# Mutating a minibinder against Arabidopsis FAD synthetase 1

The target is chloroplastic FAD synthetase 1 (RIBF1) from *Arabidopsis thaliana*.

Target sequence: AEGLSPVAGGIVALGKFDALHIGHRELAIQAARIGTPYLLSFVGLAEVLGWKPRAPIVAKCDRKRVLSSWASYCGNIAPVEFEIEFASVRHLNPQQFVEKLSRELRVCGVVAGENYRFGYRASGDASELVRLCKDFGISAYIINSVMDKNQVSVNTEEEDSKSKERGQVSSTRVRHALAAGDVRYVTELLGRPHRVISRTRTQDLTSKRGRISLQTSSLLNLPPGNGVYKACSLIVGDKHPISCKVIVDTSNLYIETEEERFHNSDESQEFQLLGIEFG

Starting binder: SPELRDLVQEYMELAEELRKLAKETGDELLKQAAEKISEAIDLLTRAYEIDGGDWELLELVFEAMQLLDEAKRLIEQAVKT

A model of the two together, with the target as the first chain:
Amino acid sequence: AEGLSPVAGGIVALGKFDALHIGHRELAIQAARIGTPYLLSFVGLAEVLGWKPRAPIVAKCDRKRVLSSWASYCGNIAPVEFEIEFASVRHLNPQQFVEKLSRELRVCGVVAGENYRFGYRASGDASELVRLCKDFGISAYIINSVMDKNQVSVNTEEEDSKSKERGQVSSTRVRHALAAGDVRYVTELLGRPHRVISRTRTQDLTSKRGRISLQTSSLLNLPPGNGVYKACSLIVGDKHPISCKVIVDTSNLYIETEEERFHNSDESQEFQLLGIEFG
Amino acid sequence: SPELRDLVQEYMELAEELRKLAKETGDELLKQAAEKISEAIDLLTRAYEIDGGDWELLELVFEAMQLLDEAKRLIEQAVKT
């Protein structure tokens, strides 16, 4: 019993799951078609480097909500995220990593994108993953990149047939779209509205002027760029979303709603988690 | 712990200072050091922007750190002469 891992017998999706975008969702969908779906995430890279971590695209406390919303795509089985400390695997060569998947973690299969790299010095690629998995008795499935079909910008200039190259859905593209304030495009890339989580003082939620002022330092994940966002929702506890306008600047985030009073679910707490959806 | 973009900015300023000094003195070692720092900056910038996995990011950073170590040795050599 002590030798069984939480992912034993499962199908693990391999990748960098910082955004949980529709490309990541596709990996989970494919894993679910084969067996019990897991996402295998590495944590602690910033600590290995001695750096301050980047602001995440998805707040850690919000990841389970996002994965639960994928259940309808995954045969009513929400994928489960399993985390491994990167320090514990960073030195493994590709064969050693696949051996860990097979013999220590006891997975039955893996899914990975076509550009997947792994193992020491990033020396393993998708074809080596397939070969090594075969050697260790694990099924391996390589999934084509999800393309952003909603951003097909076919220019009509006489050479525009050459501009058919499409950007794949990626976390970098999500970060760039967020920085540009293009929350509609972010929604398309994520397959959901972007939700920003703030650890907010309860006293700020009781403001009677219908305006909440937050410091950007209270945000747990990456906000969109500076600008005015008119079609937002405020989520306080388990209550129904409240329509709002959000103004983002470098140091502050202002939430304006036509409701002049806010009620929270527990006024005895000094801080509460506040959700802000853009789009 | 420093943020990556702040670190990149500091190295950019150092590379500019080394290029200026190399031009003023004709010191080839300082010129080579500035070139290695600039290459390291390119790798770190790619690491910040690349949508790769943890091993890919670590590899880019590892290569950048090796270049910075080489630049340090070049600077130290230039000072000894």

Every structure and binding outcome here comes from prediction, and none from measurement.

## Step 1: Glutamate at 51, aspartate at 59

The binder receives glutamate in place of Asp51 and aspartate in place of Glu59. Asp51, in a loop, touches the target's Ser170 and Ser171 and lies near its like-charged Asp18. Glu59, on helix 3, forms a salt bridge with target Arg121.

The predicted effect is neutral, so the starting design remains the parent, the best design so far. Both new acids keep the old contacts, suggesting that these sites tolerate either length.

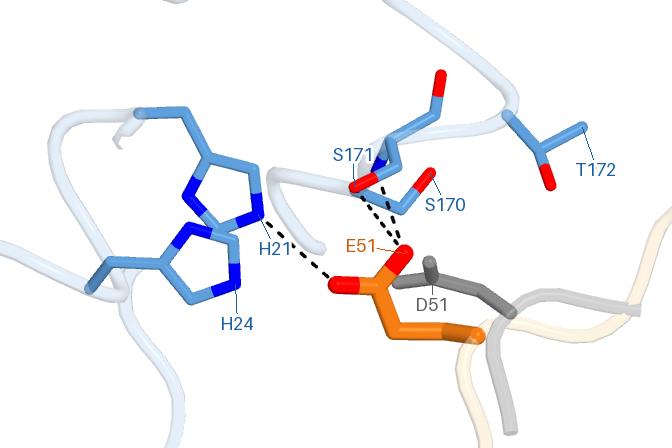
Glutamate (orange) in place of binder Asp51 (gray), with target residues including Ser170, Ser171 and Thr172 (blue). In every panel, a dashed line is a polar contact in that particular model; a bond that most other predictions lack is treated as absent in the text.

## Step 2: Tyrosine at 5, aspartate at 59

Tyrosine goes in place of Arg5, a helix 1 residue with no steady target contact, and aspartate in place of Glu59, the partner of target Arg121.

The pair is slightly disfavored by the calculation and is dropped. Asp59 keeps the salt bridge and Tyr5 finds no lasting partner, while binder Ser1 loses touch with target Trp51 and Lys52. A disturbed N-terminus may explain the small cost.

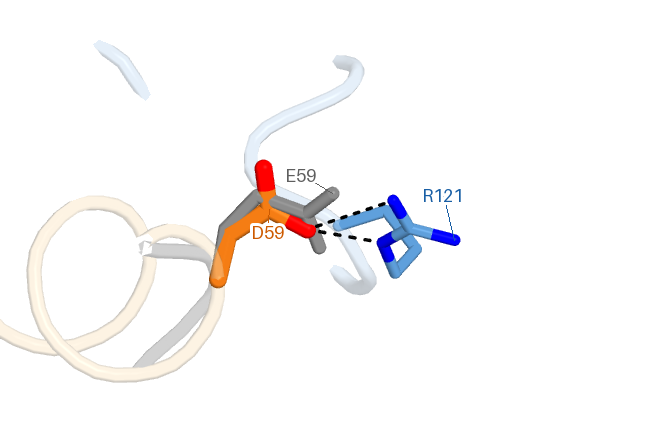
Aspartate in place of binder Glu59, beside target Arg121.

## Step 3: Aspartate at 59, glutamate at 66

Aspartate in place of Glu59, opposite target Arg121, now comes with glutamate in place of Gln66, a helix 3 residue outside the interface.

The calculation is indifferent, and the parent stands. Asp59 holds the salt bridge, and Glu66 has no steady partner that might reward its charge. Binder Asp51 stops packing against target Ser170 and Ser171 without evident penalty.

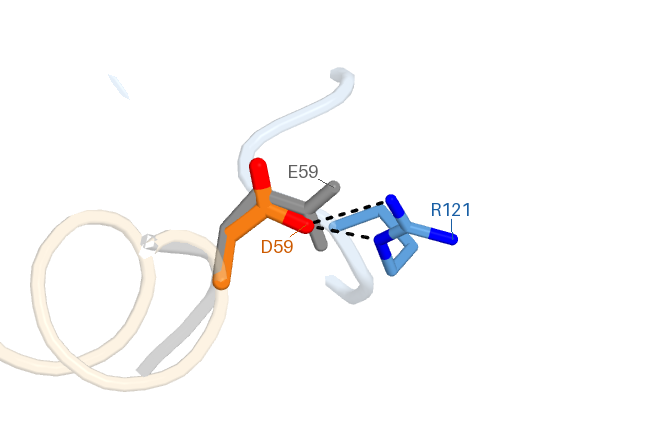
Target Arg121, with aspartate in place of binder Glu59.

## Step 4: Aspartate at 59, isoleucine at 61

This step combines aspartate in place of Glu59 with isoleucine in place of Val61. The glutamate pairs with target Arg121, and the valine, also on helix 3, rests against target Leu49 and Trp51.

Predicted binding is about the same, and neither mutation is kept. Both residues retain their partners, so the extra carbon of isoleucine appears to fit the hydrophobic patch without adding much.

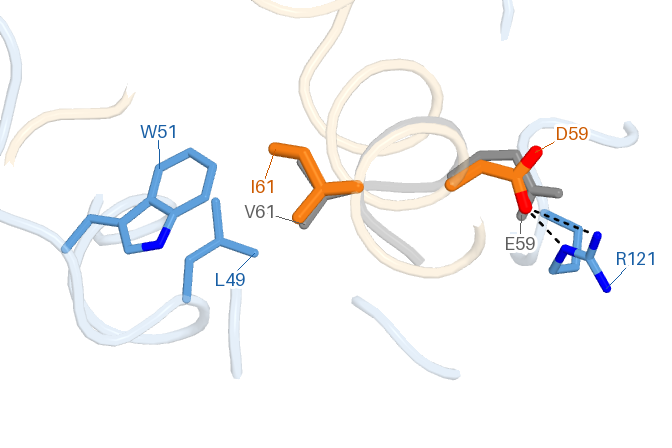
Isoleucine in place of binder Val61 and aspartate in place of Glu59, with target Leu49, Trp51 and Arg121.

## Step 5: Threonine at 59

Threonine in place of Glu59 removes the charge facing target Arg121.

The result is a slightly poorer predicted binder and is set aside. Thr59 still touches Arg121, but the salt bridge passes to binder Glu63. That substitute may not fully compensate, and β-branched threonine also tends to suit helices less well than glutamate.

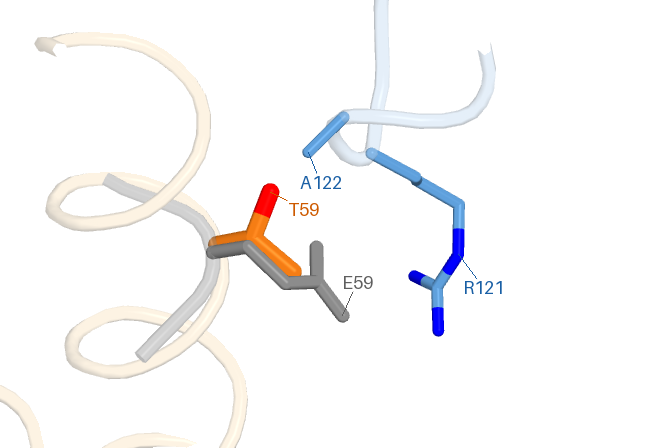
Threonine in place of binder Glu59, near target Arg121 and Ala122.

## Step 6: Aspartate at 59, glutamate at 62

Helix 3 takes aspartate in place of Glu59 and glutamate in place of Phe62. Both old side chains lie against target Arg121.

This design is favored by the calculation and becomes the parent. Asp59 pairs with Arg121, Glu62 forms a salt bridge with target Arg90, and binder Glu56 reaches target Ala122. Since Asp59 brings no gain in earlier combinations, position 62 is the likelier source. A site flanked by arginines plausibly suits an acid better than a phenyl ring.

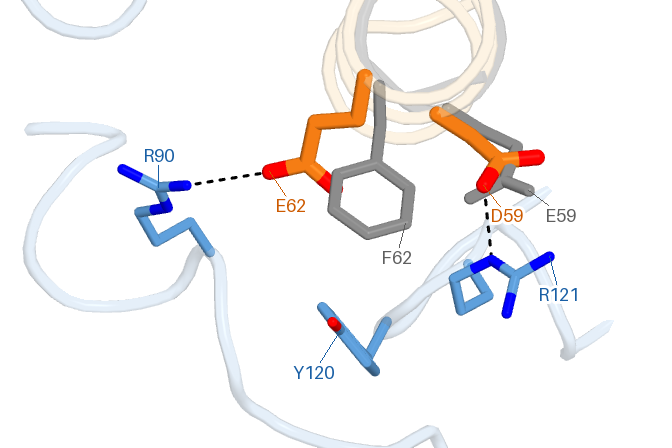
Aspartate in place of binder Glu59 and glutamate in place of Phe62, with target Arg90, Tyr120 and Arg121.

## Step 7: Phenylalanine at 4 and 62

Phenylalanine goes in place of both Leu4, which meets target Trp51 from helix 1, and Glu62, the partner of target Arg90.

The predicted effect is negative, and the parent is retained. Phe4 still meets Trp51, while Phe62 trades the salt bridge for contact with target Arg121. Binder Glu49 also loses a hydrogen bond to target His176. The reversal at 62 is a plausible cause, though Phe4 may contribute.

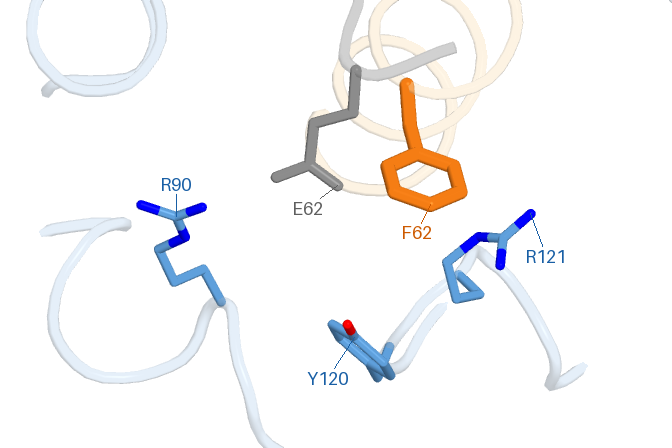
Phenylalanine in place of binder Glu62, among target Arg90, Tyr120 and Arg121.

## Step 8: Methionine at 62

Methionine in place of Glu62 puts a flexible, uncharged chain where the acid pairs with target Arg90.

The calculation shows no real preference, so Glu62 stays. Met62 makes no persistent target contact, which implies that the salt bridge is dispensable. The gain in step 6 may therefore owe more to removing phenylalanine than to adding a charge.

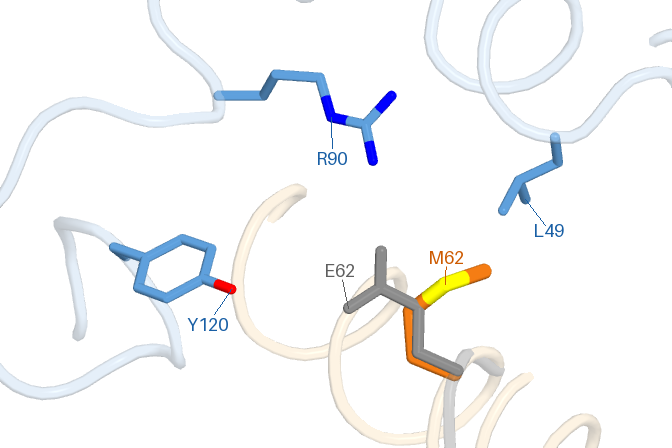
Methionine in place of binder Glu62, with target Leu49, Arg90 and Tyr120.

## Step 9: Isoleucine at 57

The sole mutation is isoleucine in place of Leu57, which contacts target Leu45 and Leu49 from helix 3.

A better predicted binder results, and it becomes the parent. Ile57 keeps only Leu45, and binder Glu3, Leu44 and Trp55 each shed some packing. The contacts do not explain the gain, although branching nearer the backbone may fit this surface better.

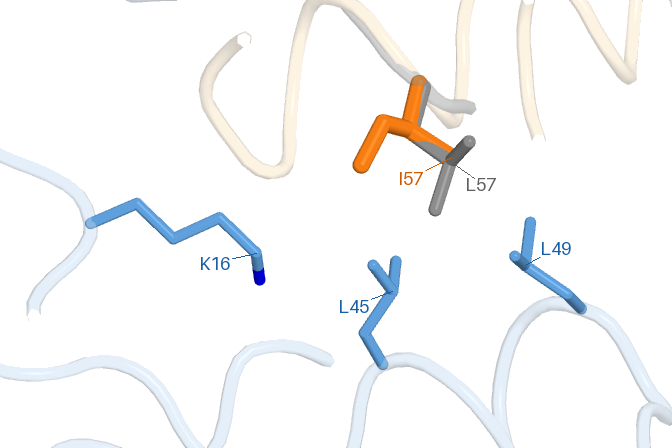
Isoleucine in place of binder Leu57, with target Lys16, Leu45 and Leu49.

## Step 10: Serine at 52, leucine at 57, phenylalanine at 62

Serine goes in place of Gly52, leucine in place of Ile57 and phenylalanine in place of Glu62. On the target, the loop glycine grazes Lys16, the isoleucine touches Leu45 and the glutamate pairs with Arg90.

The combination is strongly disfavored by the calculation and is discarded. Ser52 still only grazes Lys16, Leu57 keeps Leu45, and Phe62 returns to target Arg121. Added contacts near the binder's N-terminus do not rescue it. Undoing the changes at 57 and 62 probably costs much, and serine may also restrict the loop.

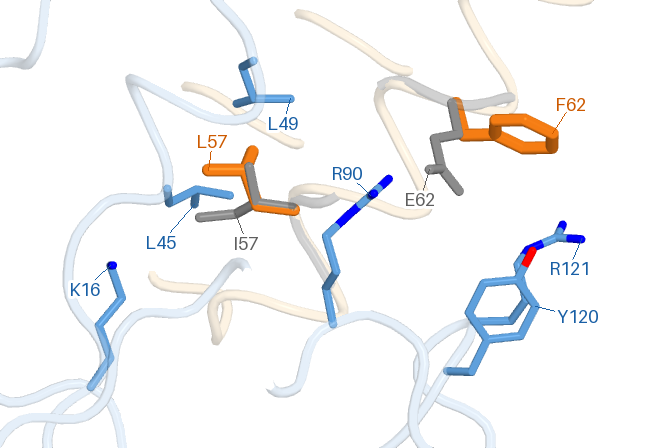
Leucine in place of binder Ile57 and phenylalanine in place of Glu62, with target residues including Leu45, Arg90 and Arg121.

## Step 11: Serine at 53, leucine at 57, phenylalanine at 62

Here serine stands in place of Gly53, another loop residue that brushes target Lys16. With it come leucine in place of Ile57 and phenylalanine in place of Glu62, at the contacts with target Leu45 and Arg90.

This is a poorer predicted binder, and the parent stays. Ser53 gains a hydrogen bond to the backbone of target Arg117, while Leu57 and Phe62 sit against target Leu45 and Arg121. Binder Glu3 loses its salt bridge with target Lys52. The two reversions likely outweigh anything the serine offers.

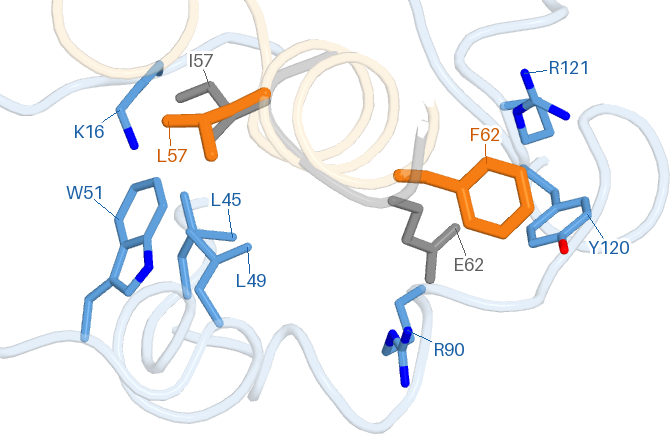
Target residues including Leu45, Trp51 and Arg90, with leucine in place of binder Ile57 and phenylalanine in place of Glu62.

## Step 12: Lysine at 1, glutamate at 6, leucine at 36, threonine at 53

The binder takes lysine in place of Ser1, glutamate in place of Asp6, leucine in place of Lys36 and threonine in place of Gly53. The glycine skims target Lys16. The others, at the N-terminus and on helices 1 and 2, have no steady target contact in this parent.

The predicted effect is positive, and all four are carried forward. Lys1 lies against target Trp51 and Lys52, while Thr53 touches target Tyr116 and hydrogen-bonds to the Arg117 backbone. Binder Pro2 regains a backbone hydrogen bond with target Lys52, and Leu44 again meets target Trp51. Glu6 and Leu36 remain outside the interface. Positions 1 and 53 thus seem the likelier contributors, but no mutation is isolated.

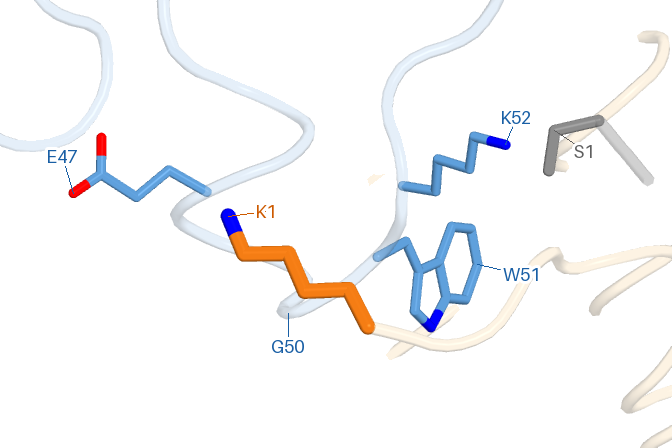
Lysine in place of binder Ser1, with the old binder overlaid on the new pose, near target Glu47, Gly50, Trp51 and Lys52.

## Step 13: Tyrosine at 52

Tyrosine in place of Gly52 brings a large ring to a loop position that scarcely reaches target Lys16.

The calculation disfavors it, and glycine stays. Tyr52 meets target Asn115, and binder Asp51 gains hydrogen bonds to target Thr172. However, binder Lys1, Glu49 and Asp51 lose contacts with target Trp51, His176 and Ser170, respectively. The ring may force the loop into a less suitable position.

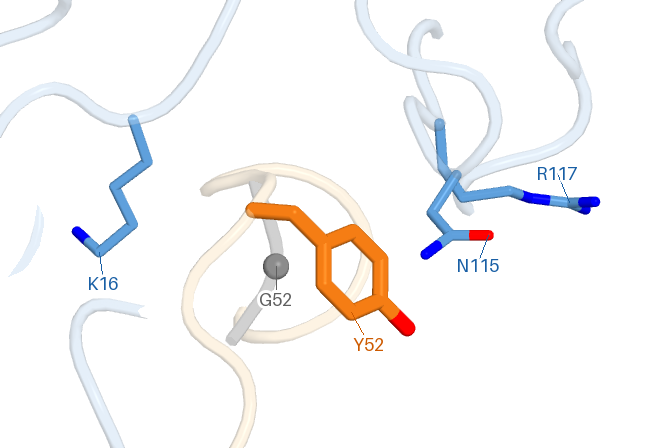
Tyrosine in place of binder Gly52, with target Lys16, Asn115 and Arg117.

## Step 14: Arginine at 1

Arginine goes in place of Lys1, which rests on target Trp51 and Lys52.

The predicted effect is negligible, leaving the parent unchanged. Arg1 lies against target Gly50 and Trp51, and binder Trp55 and Leu58 pick up target Ala122 and Val48. Either long, basic side chain apparently serves.

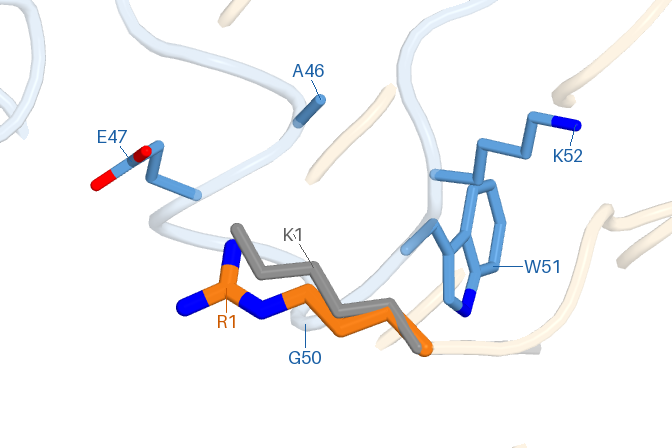
Arginine in place of binder Lys1, with target residues including Gly50, Trp51 and Lys52.

## Step 15: Arginine at 1, glutamate at 66

Arginine in place of Lys1, beside target Trp51 and Lys52, is joined by glutamate in place of Gln66, which has no steady partner.

The pair is neither favored nor disfavored by the calculation and is not adopted. Arg1 again meets target Gly50 and Trp51, and Glu66 remains unengaged, as in step 3. Extra packing by binder Asp54 and Trp55 brings no evident benefit.

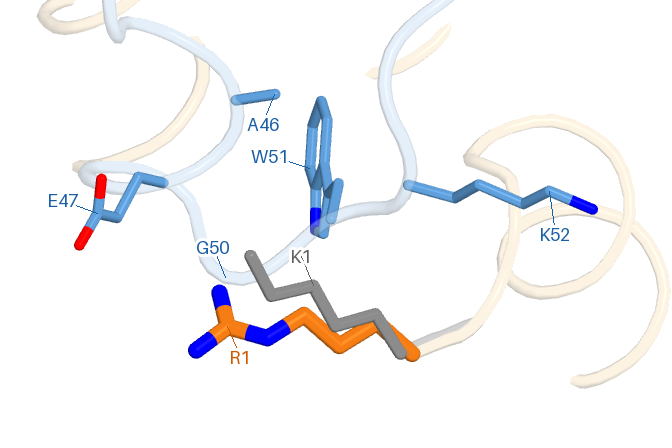
Target residues including Glu47, Gly50 and Trp51, with arginine in place of binder Lys1.

## The final design and what the target wants

The best design comes from step 12 and is a far better predicted binder than the start, with a confidently modelled interface. It carries Lys1, Glu6, Leu36, Thr53, Ile57, Asp59 and Glu62.

Final binder: KPELRELVQEYMELAEELRKLAKETGDELLKQAAELISEAIDLLTRAYEIDGTDWEILDLVEEAMQLLDEAKRLIEQAVKT

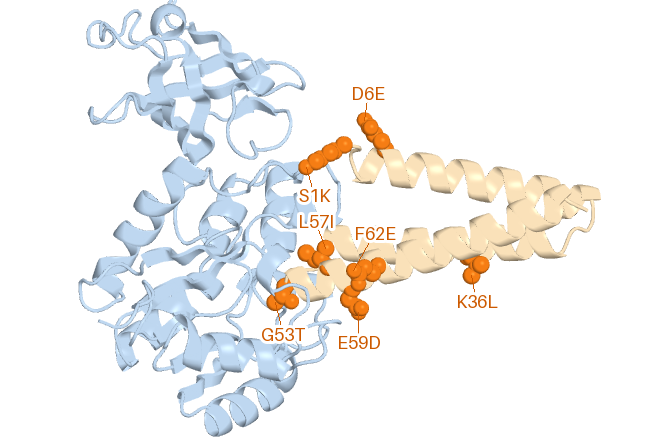
The final complex, with the target pale blue, the binder pale orange and side chains that differ from the start as orange spheres.

Helix 3 carries most of the modelled interface. Its Trp55 nestles among target Phe42, Phe86, Val89, Phe97 and Phe118, while Asp54 pairs with target Lys16 and Leu58 covers target Phe86 and Arg90. These binder positions are never varied, so their importance is inferred from contacts alone.

The predictions favor isoleucine over leucine at 57, against target Leu45, and accept valine or isoleucine at 61. At 59, facing target Arg121, either acid appears to serve, and threonine is slightly poorer. Position 62 takes glutamate or methionine, whereas every design that restores phenylalanine is disfavored.

In the loop before helix 3, the predictions favor glycine over bulky tyrosine at 52. Threonine at 53, reaching the target backbone, and lysine at 1, against target Trp51, are favored as part of a group, and arginine does about as well at 1. Adding an acid at 66, away from the interface, shows no predicted benefit in the combinations tried.